The target is a 103-residue acyl-CoA thioesterase sequence from Bacteroidota, possibly one domain of a larger protein. Its site is a largely hydrophobic surface formed by helices, strands and an adjoining loop. The binder is a 118-residue nanobody, numbered sequentially along its chain rather than by an antibody convention. All structures and binding effects described here are computed, not measured.

Target sequence: MDQFASQGIGPILFREELIYHREVRLDEYVSVKIVLTKFNLANARFSFRHDVYKEDDVKAATVNVDGAWLDIKARKLVNIPEEWYVFMQHVPKADDYEEFDAL

Starting nanobody: QVQLQESGGGLVQAGGSLRLSCAASAANLSNFVVGWYRQAPGKERAAAAAANPLGVTSAADSVKGRFTISRDNAKNTVYLQMNSLKPEDTAVYYCAAMDLLTFGPPYWGQGTQVTVSS

Predicted starting complex, target first:
Amino acid sequence: MDQFASQGIGPILFREELIYHREVRLDEYVSVKIVLTKFNLANARFSFRHDVYKEDDVKAATVNVDGAWLDIKARKLVNIPEEWYVFMQHVPKADDYEEFDAL
Amino acid sequence: QVQLQESGGGLVQAGGSLRLSCAASAANLSNFVVGWYRQAPGKERAAAAAANPLGVTSAADSVKGRFTISRDNAKNTVYLQMNSLKPEDTAVYYCAAMDLLTFGPPYWGQGTQVTVSS
């Protein structure tokens, strides 16, 4: 059985901010770096930054994302299960990463 | 439909070694955080080792120095090298992976049994 379906939890996004720095030509190779910028353990809210790079490590775009986790059936925001904590610990972090642990 | 399939489990004597493999299909794991979890009889499933796309790894205190996670992105496969095995390492071992591009719930394999005899 797919454990994802049995958990019924998925991410939702509240805000996306796209910042263009340079043009990207058709068929140009790009790569994406993803870092966690904020995480609040009390309510499992998160922020990510996606940096899109052209050849020669030139940053072309930045996407800032704020979101949280949703119990899909109940349609309520939920904390992530404790067994997922190791994944969050291993998400690459931004230099300005902020972690909040409100009890 | 990302699928993770574990292999390499079995019966091994205490002090022995075993290498688990986790082959992924339908998606490339290069942007995933990957991990090996285990569930011993009567216990909750817990992380044994994890690795991120930048090559940073960790292992639980109970297996540190004995278990090593690695990956071969060309083969889209994650490995767990288990050395100096002990009877308390007996568990079902699960491969798991979280896609950093979608930030969705982790995908889980079906598990492979490892049994360490004394």

In the starting model, the nanobody's framework meets the target helix carrying E83, V86 and F87, CDR2 lies against target H90, and CDR3 extends across the nonpolar surface alongside. Each candidate is built on the best design so far and compared with it. Swaps always refer to the binder.

The first candidate, S58N/L100E, is predicted to weaken binding greatly. In the starting design, S58 of CDR2 hydrogen bonds to target H90, and L100 of CDR3 rests on target V91 and P92. The variant cannot be placed reliably, so its contacts are unknown. A carboxylate would be poorly solvated against that nonpolar pair, and the longer asparagine may not reproduce the serine's hydrogen bond.

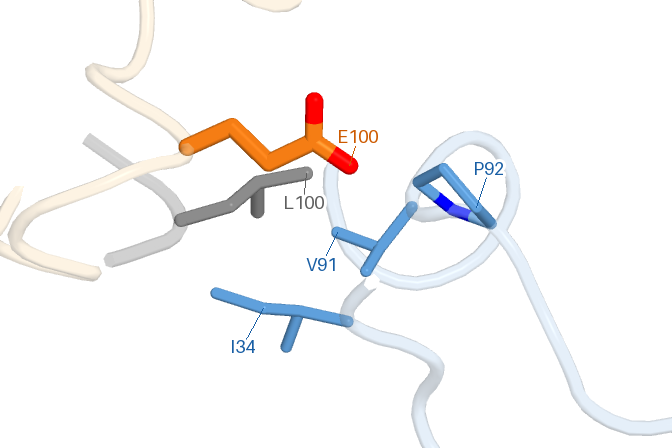
L100E beside target I34, V91 and P92, with the old side chain gray, the new one orange and target residues blue. In every panel, a dashed line is a polar contact in that particular model; the description keeps to bonds found in a majority of the models.

With M98L/L100F, predicted affinity falls. Both positions are in CDR3. L98 meets target F87 as the methionine did, while F100 keeps the leucine's contacts with target V91 and P92 and adds I34. These contacts do not explain the decline. Branched leucine may fit less well than flexible methionine, but the swaps are not tested separately.

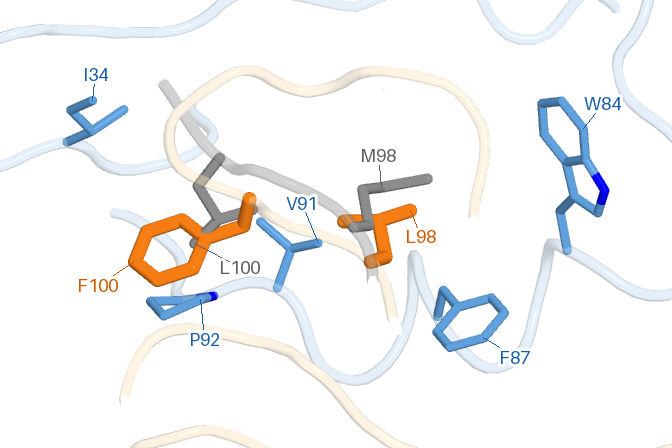
L100F and M98L with target I34, W84, F87, V91 and P92.

V33Y/P105Y is predicted to be strongly deleterious. V33 in CDR1 lies against target F87 and H90, and P105 in CDR3 against target F4 and W84. No dependable binding mode emerges with the tyrosines. Either ring could crowd a space suited to a compact residue, and removing proline also relaxes a constraint on the loop.

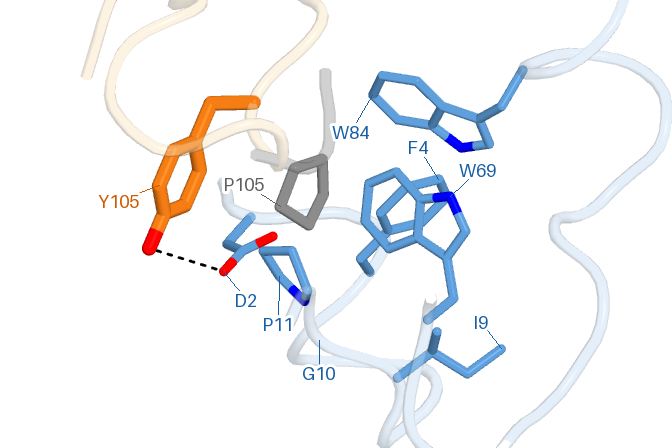
P105Y among target F4, I9, P11, W69 and W84.

Predicted affinity drops sharply for N52R/F103H. N52 of CDR2 sits against target H90 and hydrogen bonds to its backbone, while F103 of CDR3 occupies a hydrophobic patch of target F46, F48, W69 and M88. The new complex is too uncertain to interpret. Arginine may be too long for the backbone bond, and histidine would bring polar nitrogens into the patch.

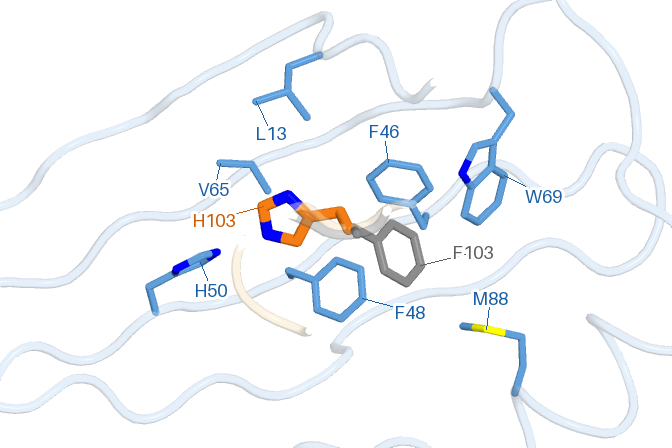
F103H with target F46, F48, W69 and M88.

The next candidate, N52T/A97E, is also predicted to bind far more weakly, and its position on the target is unresolved. Threonine may be too short to reach the backbone of target H90 as asparagine does. A97 in CDR3 only grazes target F87, but a glutamate there could bury a charge or disturb the base of the loop.

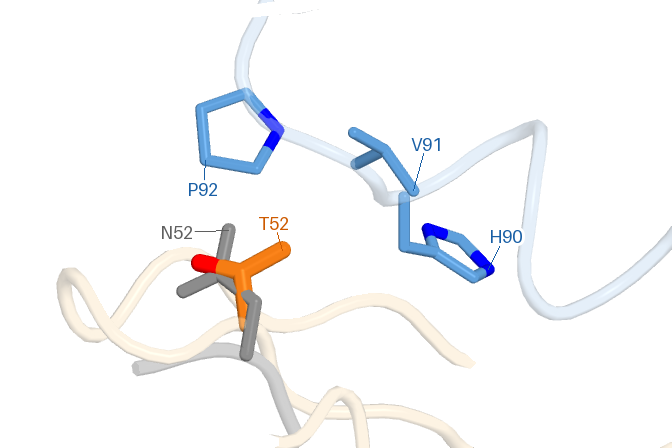
N52T near target H90, V91 and P92.

For S58R/P105R, the prediction is a large loss of affinity. Long, charged side chains replace the serine bonded to target H90 and the proline seated against target F4 and W84. The model settles on no trustworthy arrangement, though a poor match between arginine and these close-fitting positions is a plausible cause.

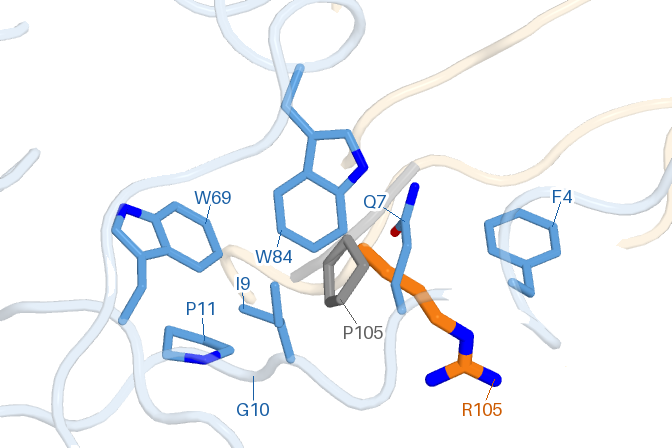
P105R with target F4, Q7, P11, W69 and W84.

A50P/F103T is predicted to weaken binding severely. A50 of CDR2 ordinarily touches target H90, and proline could distort the backbone there. Threonine is smaller and more polar than F103 and would probably leave the patch around target F46 and F48 underfilled. Neither idea can be checked, because the variant's placement is uncertain.

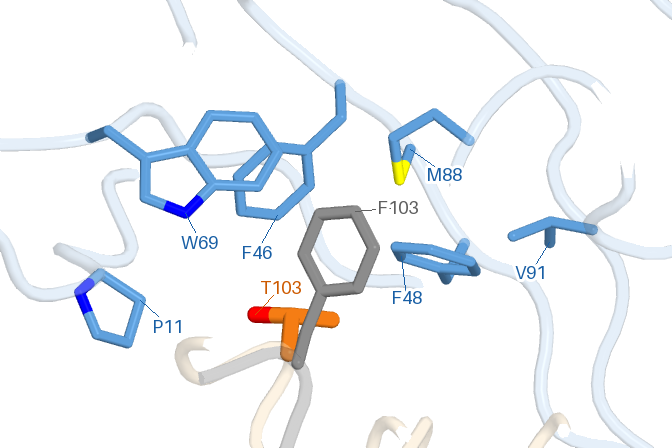
F103T facing target F46, F48, W69 and M88.

With V34Y/F103E, predicted affinity again falls steeply, and no credible complex is obtained. V34 in CDR1 has only marginal contact with target F87, so tyrosine may do more to upset the nanobody's own core than its interface. Glutamate at position 103 would put a charge among the target's aromatic rings.

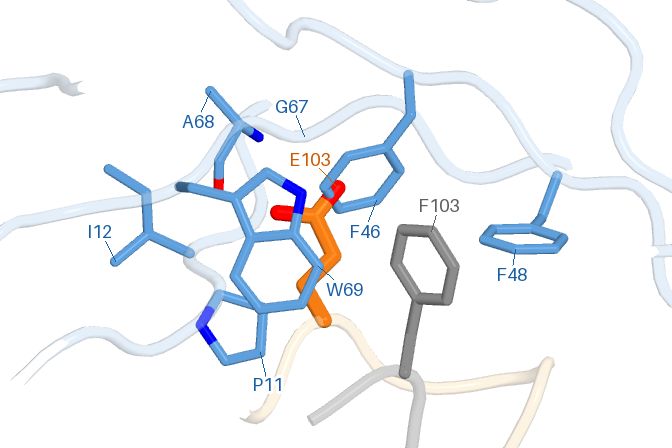
F103E laid onto the earlier design's pose, near target P11, F46, F48 and W69.

S58G/P106T is predicted to be highly deleterious. Glycine lacks the hydroxyl that S58 offers target H90, and threonine replaces a CDR3 proline that nestles against target W84 and F87. The variant has no well-defined binding geometry. A lost hydrogen bond, a looser loop or both could be responsible.

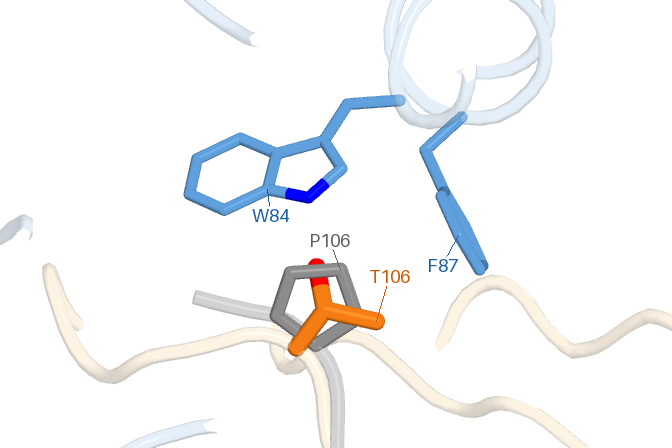
P106T laid onto the earlier design's pose, beside target W84 and F87.

Predicted binding is much weaker for G35K/G104N, which also cannot be positioned with confidence. G35 in CDR1 just brushes target F87, and G104 in CDR3 lies at the edge of contact with target P11 and W69. Lysine may find no room beneath the helix, while asparagine offers a polar group to mostly nonpolar neighbours.

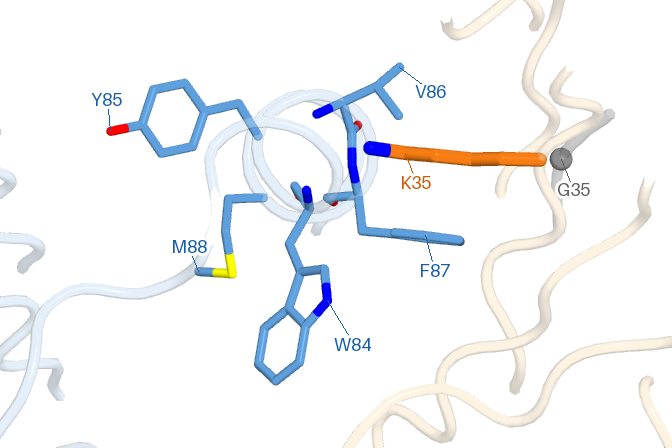
G35K laid onto the earlier design's pose, near target W84, V86, F87 and M88.

M98F/F103L is predicted to strengthen binding. F98 retains the methionine's contact with target F87 and extends to M88. L103 keeps target F46 and F48, gives up W69 and M88, and gains P11. Elsewhere, binder V33 reaches target V91 and binder N52 and P53 reach P92, while binder Y37 loses target V86. The ring at 98 and the smaller hydrophobe at 103 may share the surface more effectively, though neither can be credited alone. Both are carried forward in the best design so far.

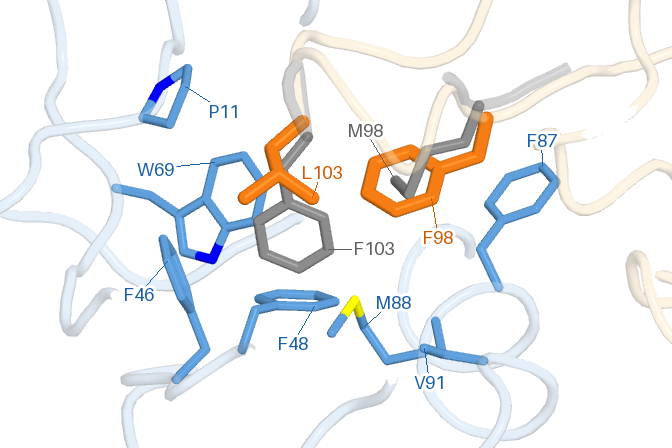
F103L and M98F with target P11, F46, F48, W69, F87 and M88.

On adding S30D/G104Y, predicted affinity rises. Position 30 in CDR1 makes no persistent target contact as either serine or aspartate. Y104 lies against target P11, which the glycine scarcely reached. Aromatic rings pair well with proline, making this the likelier source of the gain, although an indirect effect of D30 is not excluded. Both swaps are retained.

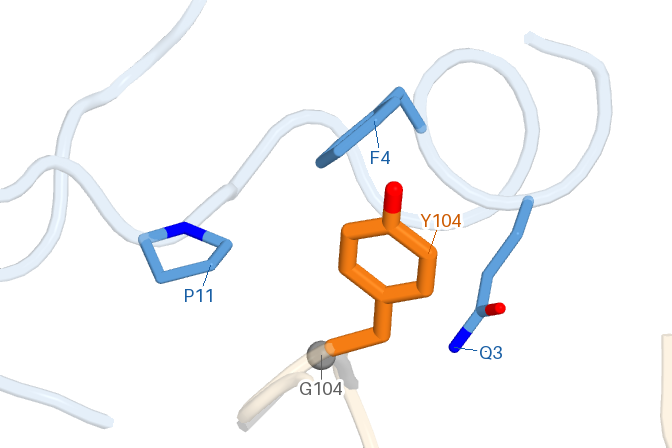
G104Y with target Q3, F4 and P11.

N31G/L103F is predicted to weaken binding substantially. Glycine removes the contact between N31 in CDR1 and target I34. The restored F103 keeps target P11, F46 and F48 and adds W69, and binder P105 gains target F4. However, binder V33, P53 and L100 lose target V91, P92 and I34, respectively. The larger ring may shift the binder now that F98 is present, or glycine may loosen CDR1. The pair is not kept.

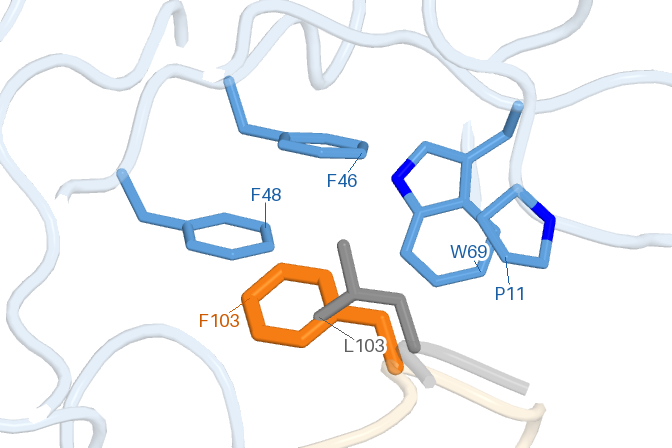
L103F with target P11, F46, F48 and W69.

The candidate L100F/Y107L is predicted to be beneficial. F100 adds target P92 to the leucine's current contacts with I34 and V91. In CDR3, L107 meets target F4, whereas the tyrosine only skimmed Q3. Binder Y37, F98 and P105 gain contact with target E83, V91 and F4, respectively, while binder N31 loses target I34 and binder N52 and P53 lose P92. Broader hydrophobic coverage may explain the gain. L100F earlier accompanied M98L in a predicted decline, so its value may depend on its neighbours, or the partner swaps may decide both results. This becomes the best design so far.

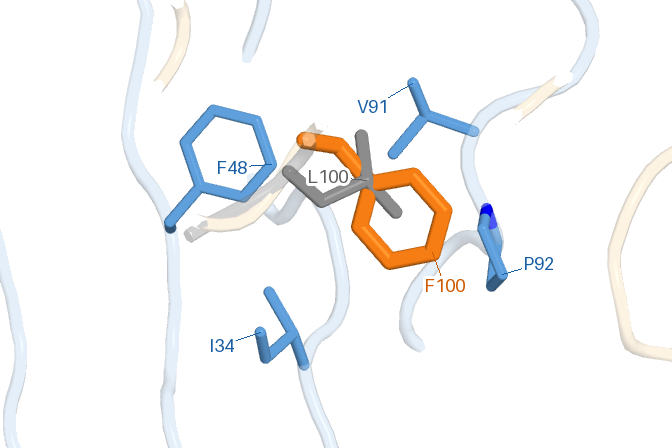
L100F with target I34, F48, V91 and P92.

With N52Y/L107I, predicted affinity falls markedly, and the model no longer defines a reliable complex. Tyrosine removes the amide that bonds to the backbone of target H90 and adds considerable bulk. Isoleucine branches closer to the backbone than leucine and may sit differently against target F4. Every replacement of N52 accompanies a large predicted loss, but always alongside another swap.

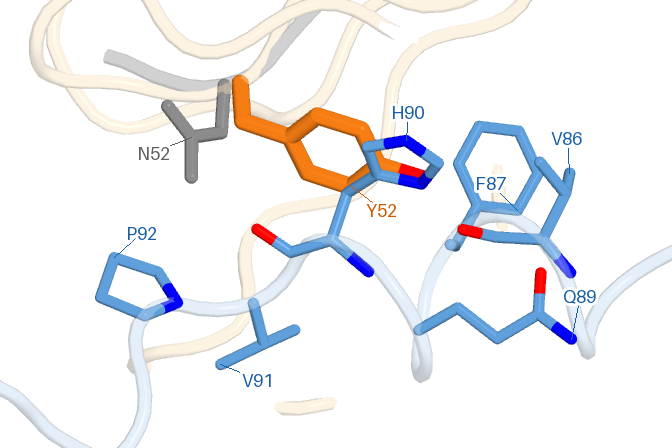
N52Y laid onto the earlier design's pose, near target Q89, H90, V91 and P92.

F98Y/F100W is predicted to weaken binding drastically. By this stage F98 is surrounded by target W69, F87, M88 and V91, and F100 covers target I34, V91 and P92. The variant's contacts cannot be established. A hydroxyl at 98 might be buried without a partner, and tryptophan might exceed the space at 100.

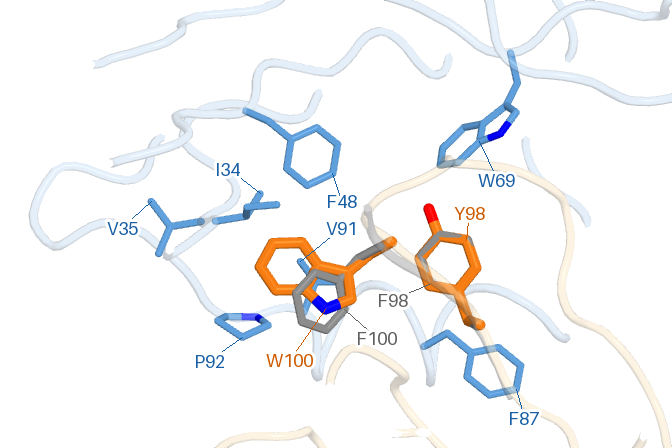
F98Y and F100W with target I34, F48, W69, F87, V91 and P92.

The best design overall is S30D/M98F/L100F/F103L/G104Y/Y107L. It is predicted to bind far more strongly than the starting nanobody, and its interface is modelled with confidence.

Final nanobody: QVQLQESGGGLVQAGGSLRLSCAASAANLDNFVVGWYRQAPGKERAAAAAANPLGVTSAADSVKGRFTISRDNAKNTVYLQMNSLKPEDTAVYYCAAFDFLTLYPPLWGQGTQVTVSS

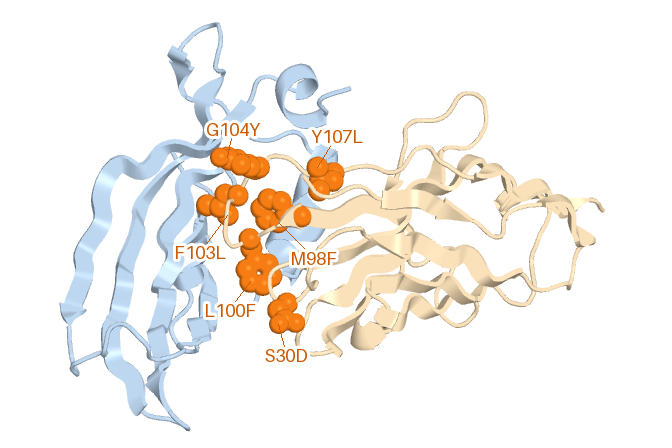
The final complex, with the target pale blue, the binder pale orange and side chains that differ from the start as orange spheres.

For this target, the predictions favor a hydrophobic CDR3 with carefully matched side-chain sizes. Binder F98 covers target W69, F87, M88 and V91, while F100 and L101 meet target I34, with F100 extending to V91 and P92. Leucine at 103 suits target P11, F46 and F48 in this setting. Binder Y104 lies against target P11 and joins P105 and L107 around F4. Prolines at 105 and 106 supply compact, rigid surfaces for target W84.

The favored designs also preserve the polar anchors. Binder N52 and S58 hydrogen bond to target H90, and framework Y37 and R45 engage target E83 through a hydrogen bond to its backbone and a salt bridge, respectively. In the final model, the backbones of binder P106 and W108 also bond to target Q7 and Q3. Small residues remain at binder positions 33, 35, 47, 50 and 96, facing the helix that bears target V86, F87 and H90.

The predictions disfavor charged or polar residues at 103, charge at 100, added bulk close to that helix, replacement of N52, S58 or the two CDR3 prolines, and enlarging both phenylalanines at 98 and 100. Because all swaps come in pairs, these preferences describe combinations more securely than individual residues.